Interviewer: The target is a putative pterin-4-alpha-carbinolamine dehydratase from Brucella melitensis biotype 2: MARNRLTESEMNEALRALDGWQKVDGREAITRSFKFKDFSTAFGFMAQAALYAEKLDHHPEWFNAYNRVDVTLATHSENGVTELDIKMARKMNAIAG

The starting antibody Fv, numbered sequentially along each chain, is: VH: QVQLVQSGAEVKKPGSSVKVSCKASGGTFSDYLIHWVRQAPGQGLEWMGIISVKYNRAYYNQRFKGRVTITADESTSTAYMELSSLRSEDTAVYYCARLEVNDDGALIVDVWGQGTLVTVSS VL: DIVMTQTPLSLSVTPGQPASISCRSSQSSQSSEPWLLYHWYLQKPGQSPQLLIYEVSNRFSGVPDRFSGSGSGTDFTLKISRVEAEDVGVYYCMQLPHAQLTFGQGTKLEIK

Modelled complex:
């Protein structure tokens, strides 16, 4: 598993390929807000993403209100963003459809 | 090894209900996401819904939402699908199947029950 | 919602000859990697569906190397380099965004 903190250049390159993800202002993290047609679809997204997160042993910070899921990804042990955060973001984009 | 074993075939009258069971062995049942899929004779596969056992939360294909209830019982490691107000077109084989993440990190539906034939006839 | 369209719906193949099955999704994914959720299944006569190919091109455990998958965007193909009698059955493509399963109509493969 890639656990090393990404350089600024590496982070910027990764974000260009990650639709909808951006840096968190004032923190070494990335974030995206997902919006679905209803709560059931948002929950299906979270349930499927949680299954992957458990396998990866790397868990998102997230908030759900009805059809919206706000996700923040960071690697706390590295005090920054790592390849694990990028892997999770890519998978979450695919799961969202 | 994870296995899913379903209840036996049933014959039902129109207007009644059927409840199909899906017993899991192996793994940790509380972590399972269980799909239900049906197949009418000579037809393709049709998704009915899914349950997250851990959160005891199901969601459904809108086509069936008013008639389908999916539940799970952790004490017996068994998921259930109940279909009400049966019609002749509900005659089908009903499958349960598990969503899993494999060692490559892929989200796959790999383990299927053997299927349960439900026949709806007068 | 998403529709998965398979072509052809039926194949009749002489043993030892190749077979090819196409699947098209009605919607482009907003993901740059939509293939991460595309799979192929085989349902042999009288059996449950079994996973054949996951993520477009990876063979599942125990699947012979005569099966291969490819594709990109919304178009995906399953190939059998040399059809054998045990390959008879119905082949389905499938995708599962936000845990909703969508299957193609199926392609029935028979031996001539």
């Amino acid at each position: 598993m890639a656990r090393n903190r990404l350089t600024e250049s590496e982070m910027n390159e990764a974000l260009r390929a990650l639709d909808g993800w951006q840096k968190v202002d004032g923190r070494e993290a990335i974030t995206r807000s997902f919006k679905f047609k209803d709560f059931s679809t948002a929950f299906g997204f979270m349930a499927q993403a949680a299954l992957y997160a458990e396998k990866l042993d790397h868990h998102p910070e997230w908030f759900n209100a009805y059809n919206r899921v706000d996700v923040t990804l960071a690697t706390h042990s590295e005090n920054g963003v790592t390849e694990l955060d990028i892997k999770m973001a890519r998978k979450m984009n695919a799961i969202a459809g | 090894q994870v296995q899913l074993v379903q209840s036996g075939a049933e014959v039902k009258k129109p207007g009644s209900s059927v409840k199909v069971s899906c017993k899991a062995s192996g793994g940790t049942f509380s972590d399972y996401l269980i799909h239900w899929v049906r197949q009418a004779p000579g037809q393709g596969l049709e998704w009915m819904g899914i349950i997250s056992v851990k959160y005891n939360r199901a969601y459904y294909n809108q086509r069936f939402k008013g008639r389908v209830t999916i539940t799970a019982d952790e004490s017996t490691s068994t998921a259930y699908m109940e279909l009400s107000s049966l019609r002749s077109e509900d005659t089908a084989v009903y499958y349960c199947a598990r969503l899993e993440v494999n060692d490559d990190g892929a989200l796959i539906v790999d383990v299927w029950g053997q299927g349960t034939l439900v026949t709806v006839s007068s | 919602d998403i529709v998965m369209t398979q072509t052809p719906l039926s194949l009749s193949v002489t043993p030892g000859q190749p077979a090819s099955i196409s699947c098209r999704s009605s919607q482009s994914s907003q993901s740059s990697e939509p293939w991460l959720l595309y799979h192929w299944y085989l349902q042999k006569p009288g059996q449950s569906p079994q996973l054949l190919i996951y993520e477009v091109s990876n063979r599942f455990s125990g699947v012979p190397d005569r099966f291969s998958g490819s594709g990109s965007g919304t178009d995906f193909t399953l190939k059998i380099s040399r059809v054998e009698a045990e390959d008879v059955g119905v082949y389905y493509c499938m995708q599962l965004p936000h845990a909703q399963l969508t299957f193609g109509q199926g392609t029935k493969l028979e031996i001539k």

Designer: All structures and outcomes here are computed predictions, untested by experiment.

Interviewer: The first round is VL H98→Q. Does binding go up, go down or stay flat?

Designer: Flat, by prediction. Both residues hydrogen-bond through their backbone to target Q48 and I95, and both touch T41. Glutamine trades target F45 for F36 and A96, adding a hydrogen bond to the A96 backbone. These new contacts bring no net advantage, so the starting design remains the baseline.

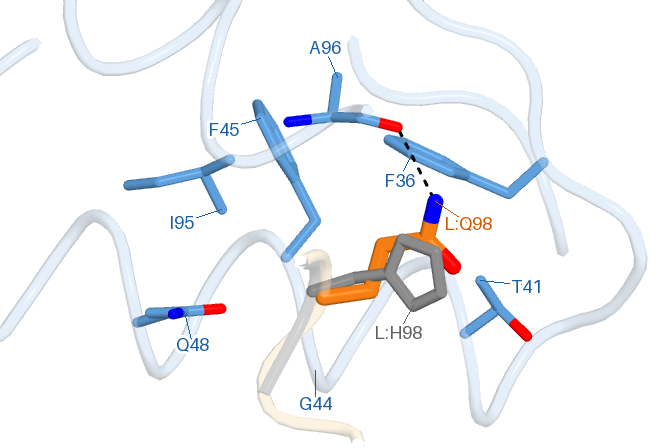
VL H98→Q, with the old side chain gray, the new one orange, and target residues including F36, F45 and A96 blue. Throughout, dashed lines are the polar contacts of just the one model drawn; only those that persist from model to model count as bonds in the text.

Interviewer: Would VH E100→G together with VL H98→Q hurt binding?

Designer: No, no real effect is predicted. VH position 100 only grazes target L51 either way, which may be why it can lose its side chain. VL Q98 again reaches target F36 and A96, this time keeping F45. Neither edit is carried forward.

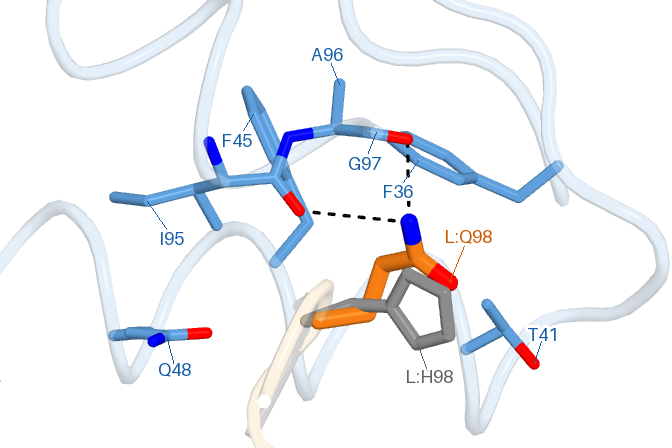
VL H98→Q among target residues including F36, T41, F45 and A96.

Interviewer: With VL L36→W, is binding tightened or loosened?

Designer: Loosened, by the look of the prediction. This framework leucine rests against target A94. Tryptophan also reaches I95, but its neighbour VL L37 loses target A94, VH L107 loses target K91, and VL D1 loses its salt bridge to target K37. The bulky ring may unsettle the surrounding fit. Leucine stays.

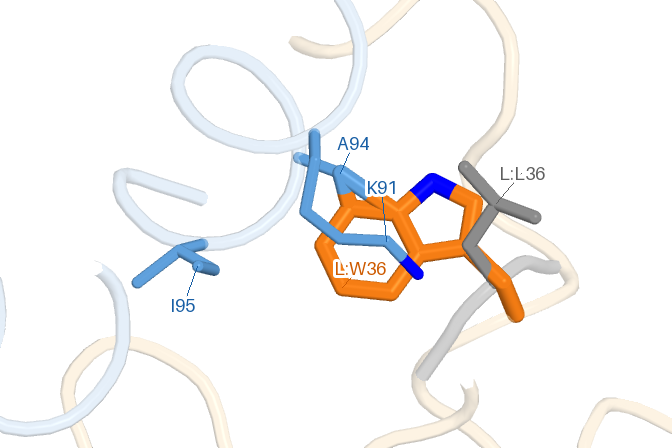
VL L36→W beside target K91, A94 and I95.

Interviewer: What's VH R57→F likely to do to binding?

Designer: It's expected to enhance it. Arginine in CDR-H2 lies against target F39 and F43. Phenylalanine keeps both and adds S40, while VH S52 gains target F43 and VH L107 gains target L51. An aromatic patch probably suits a hydrophobic partner better than a charged one. This becomes the baseline.

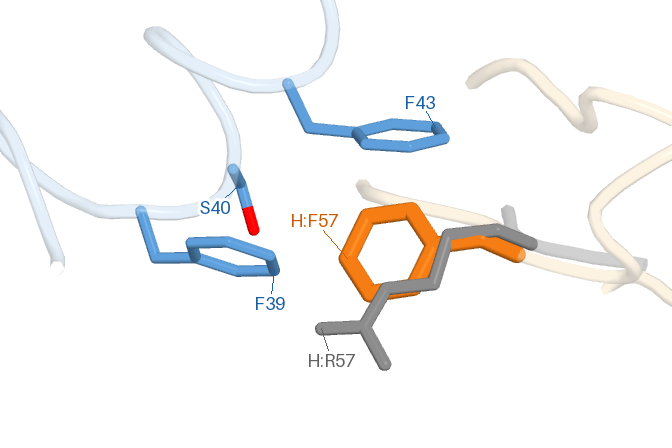
VH R57→F beside target F39, S40 and F43.

Interviewer: Is VL L96→S better, worse or the same as the baseline?

Designer: Far worse for predicted binding. The backbone hydrogen bond from this CDR-L3 position to target Q48 survives, so the direct contact doesn't explain it. Elsewhere, some packing against target F43, L51 and I95 is lost. Perhaps leucine braces the binding loops in a way that small, polar serine cannot. The edit is dropped.

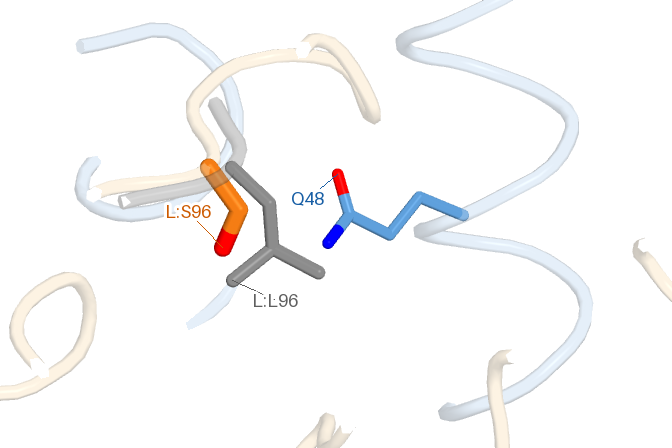
VL L96→S beside target Q48.

Interviewer: Up, down or flat for VH F57→M?

Designer: Predicted binding is flat. Methionine gives up target S40 but still covers F39 and F43. That suggests the advantage over arginine comes from an uncharged, hydrophobic side chain, with no strict need for a ring. The baseline keeps phenylalanine.

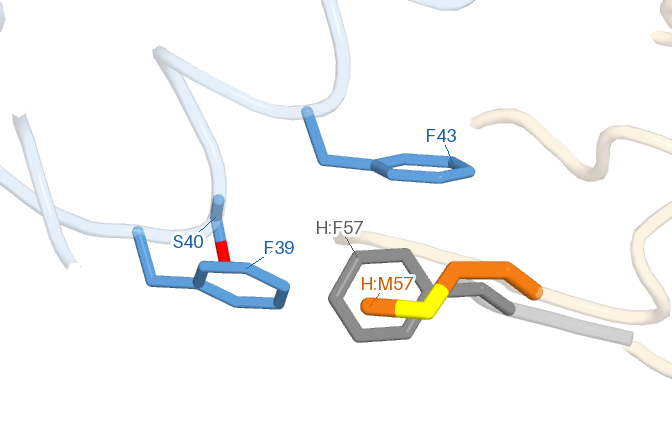
VH F57→M beside target F39, S40 and F43.

Interviewer: Would VH L107→V hurt how the binder sticks?

Designer: No, little effect is expected. Leucine in CDR-H3 spans target Q48, L51, K91 and I95, while the shorter valine reaches only Q48 and L51. The salt bridge from VL E33 to target R90 also disappears. The contacts don't show why these losses are tolerated. Leucine is retained.

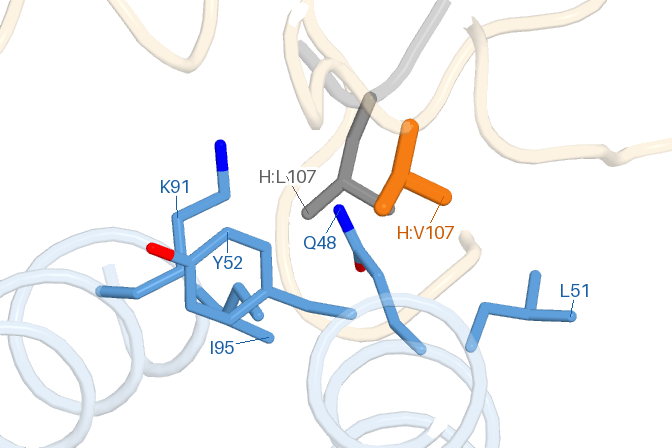
VH L107→V among target Q48, L51, Y52, K91 and I95.

Interviewer: Does VL E33→Q tighten or loosen binding?

Designer: It loosens it, in the model. Glutamine in CDR-L1 still lies against target R90, but lacks the charge for glutamate's salt bridge. That is a plausible cause, although the previous round loses the same bridge without penalty. Reduced VH packing on target F43 and L51 may contribute too. Glutamate stays.

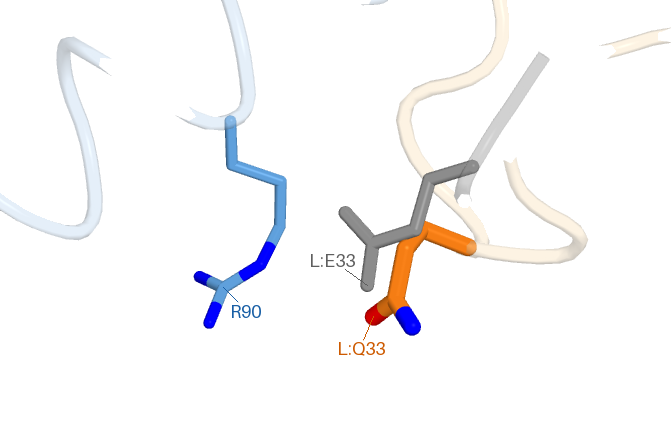
VL E33→Q beside target R90.

Interviewer: What are VL H98→Q and VL Q100→R likely to do together?

Designer: Enhance predicted binding slightly. VL Q98 again exchanges target F45 for F36 and A96, keeping its backbone hydrogen bonds and adding the bond to A96. VL Q100 only brushes target T41, and arginine there finds no lasting partner. Neither edit can take the credit: the first is neutral alone on the earlier baseline, and the second never appears alone. Both enter the baseline.

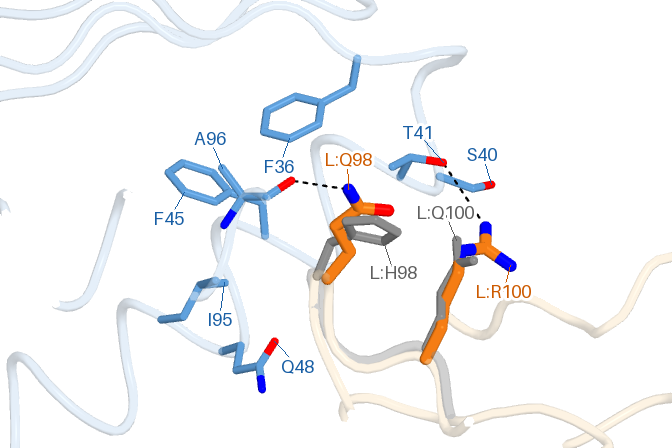
VL H98→Q and VL Q100→R with target residues including F36, T41, F45 and A96.

Interviewer: Is VL S31→N better, worse or the same?

Designer: About the same, as modelled. Serine in CDR-L1 touches target N93 and A94. Asparagine adds a hydrogen bond to the N93 backbone but lets go of A94, and VL L37 loses target A94 and I95. The gain and losses may cancel, and the baseline is unchanged.

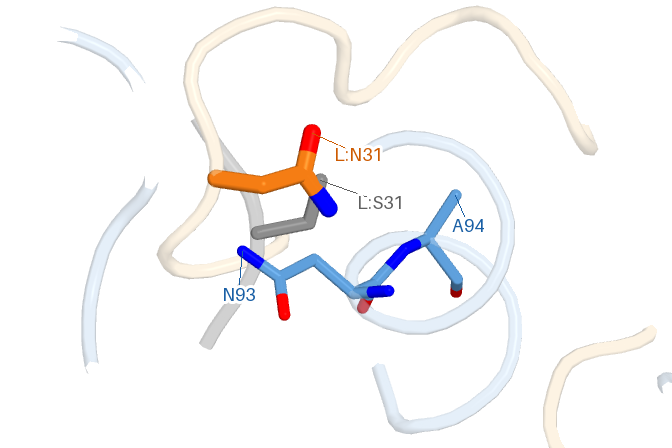
VL S31→N beside target N93 and A94.

Interviewer: Does VH L107→M send binding up or down, or leave it flat?

Designer: Flat is the prediction. Methionine keeps leucine's partners and adds target Y52, while VL Q98 loses its backbone hydrogen bond to target Q48. Taken with valine, this suggests the position accepts hydrophobic side chains of different lengths. Leucine remains.

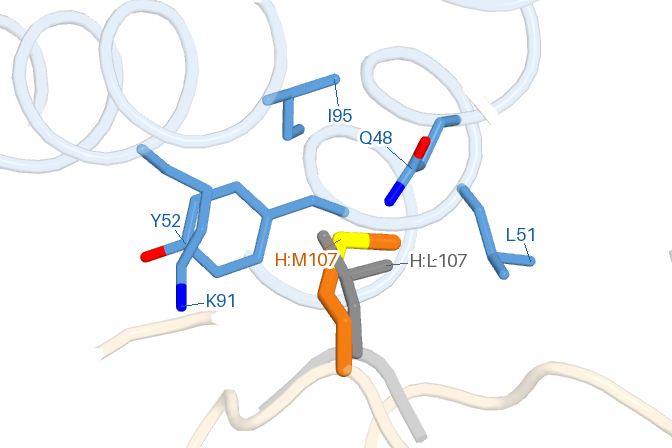
VH L107→M among target Q48, L51, Y52, K91 and I95.

Interviewer: Would VL L36→M hurt binding?

Designer: No, it's actually predicted to help. Where leucine meets only target A94, methionine also reaches R90 and K91, with no contacts lost elsewhere. Its slim, flexible chain can probably lie along the hydrocarbon stems of those charged residues, where rigid tryptophan seems to disturb its neighbours. It joins the baseline.

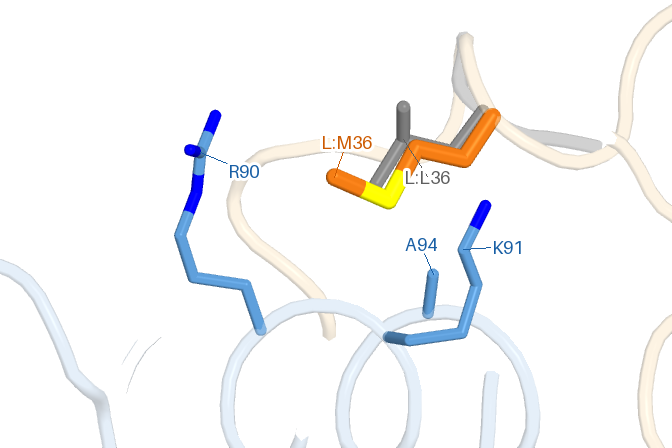
VL L36→M beside target R90, K91 and A94.

Interviewer: With VH V101→E, is binding tightened or loosened?

Designer: Greatly loosened, by prediction. Valine in CDR-H3 sits against target L51 and K55. With glutamate, the model cannot place the binder reliably, so there are no new contacts to interpret. Burying a charge beside L51 may cost more than any attraction to K55 returns. Valine stays.

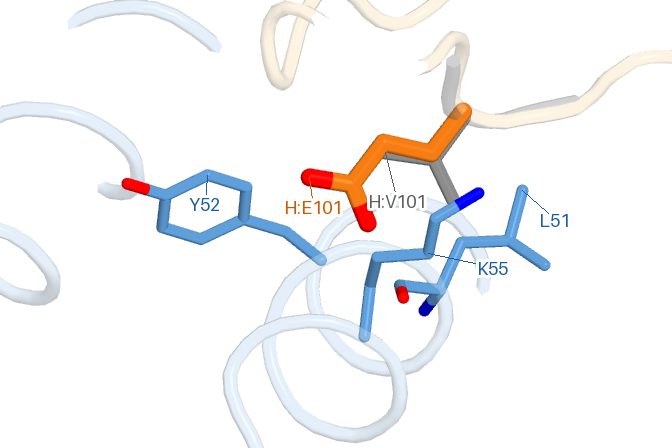
VH V101→E with target L51, Y52 and K55.

Interviewer: What's VH A106→Q likely to do?

Designer: Diminish predicted binding sharply. Alanine hardly reaches target K91, and glutamine makes no stable contact. Both flanking residues come away from K91, with VH G105 losing its backbone hydrogen bond and VH L107 its packing. The loop may need a small residue here to hold its shape, so alanine is kept.

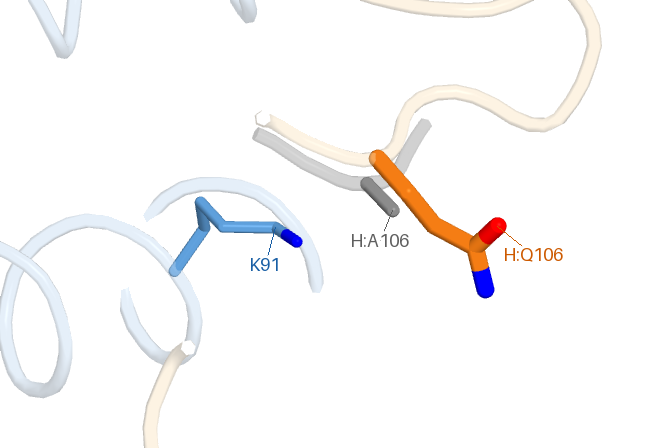
VH A106→Q beside target K91.

Interviewer: Is VH G105→E better, worse or the same as the baseline?

Designer: Worse, in the prediction. Glutamate keeps the backbone hydrogen bond to target K91, touches M1, Y52 and L56, and forms a salt bridge with K87. Meanwhile, other binder residues lose packing on target F43, L51 and I95. Those hydrophobic contacts may be worth more, or the loop may need glycine's backbone freedom. The edit is dropped.

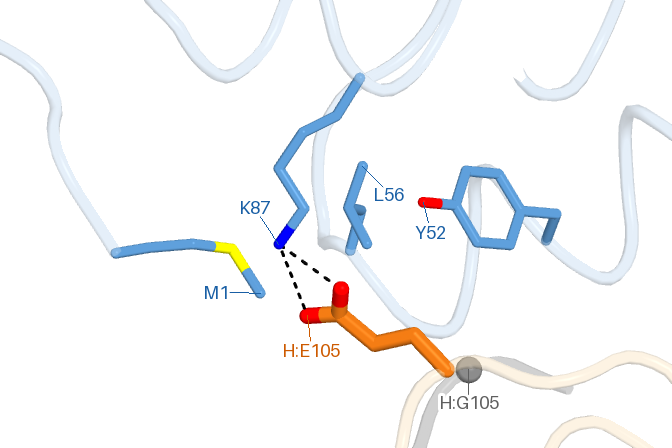
VH G105→E among target M1, Y52, L56 and K87.

Interviewer: Which design comes out best overall?

Designer: The one carrying VH R57→F with VL L36→M, H98→Q and Q100→R. It is predicted to bind far better than the start, with a confidently modelled interface: VH: QVQLVQSGAEVKKPGSSVKVSCKASGGTFSDYLIHWVRQAPGQGLEWMGIISVKYNFAYYNQRFKGRVTITADESTSTAYMELSSLRSEDTAVYYCARLEVNDDGALIVDVWGQGTLVTVSS VL: DIVMTQTPLSLSVTPGQPASISCRSSQSSQSSEPWMLYHWYLQKPGQSPQLLIYEVSNRFSGVPDRFSGSGSGTDFTLKISRVEAEDVGVYYCMQLPQARLTFGQGTKLEIK

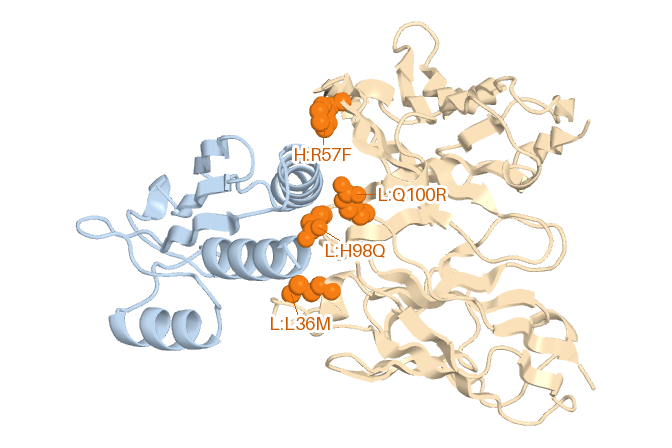
The final complex, with the target pale blue, the binder pale orange and the side chains that differ from the start as orange spheres.

Interviewer: What does this target want from a binder?

Designer: The predictions favor hydrophobic cover for its helices. That means phenylalanine or methionine at VH 57 against target F39 and F43, valine at VH 101 against target L51, and flexible methionine at VL 36 along target R90, K91 and A94. VH 107 accepts leucine, valine or methionine.

They also favor acidic partners for the target's basic residues. VL E33 pairs with target R90, VL E55 with K91, and VH D103 with K55, though only the first is probed by an edit. The backbone of VL 96, 98 and 99 holds target Q48, and VL Q98 with VL R100 gives a slight edge.

They disfavor a bulky ring at VL 36, arginine at VH 57, glutamate at VH 101 and loss of the charge at VL 33. VL L96, VH G105 and VH A106 are best preserved, probably because they shape the loops, even though they offer the target little side-chain contact.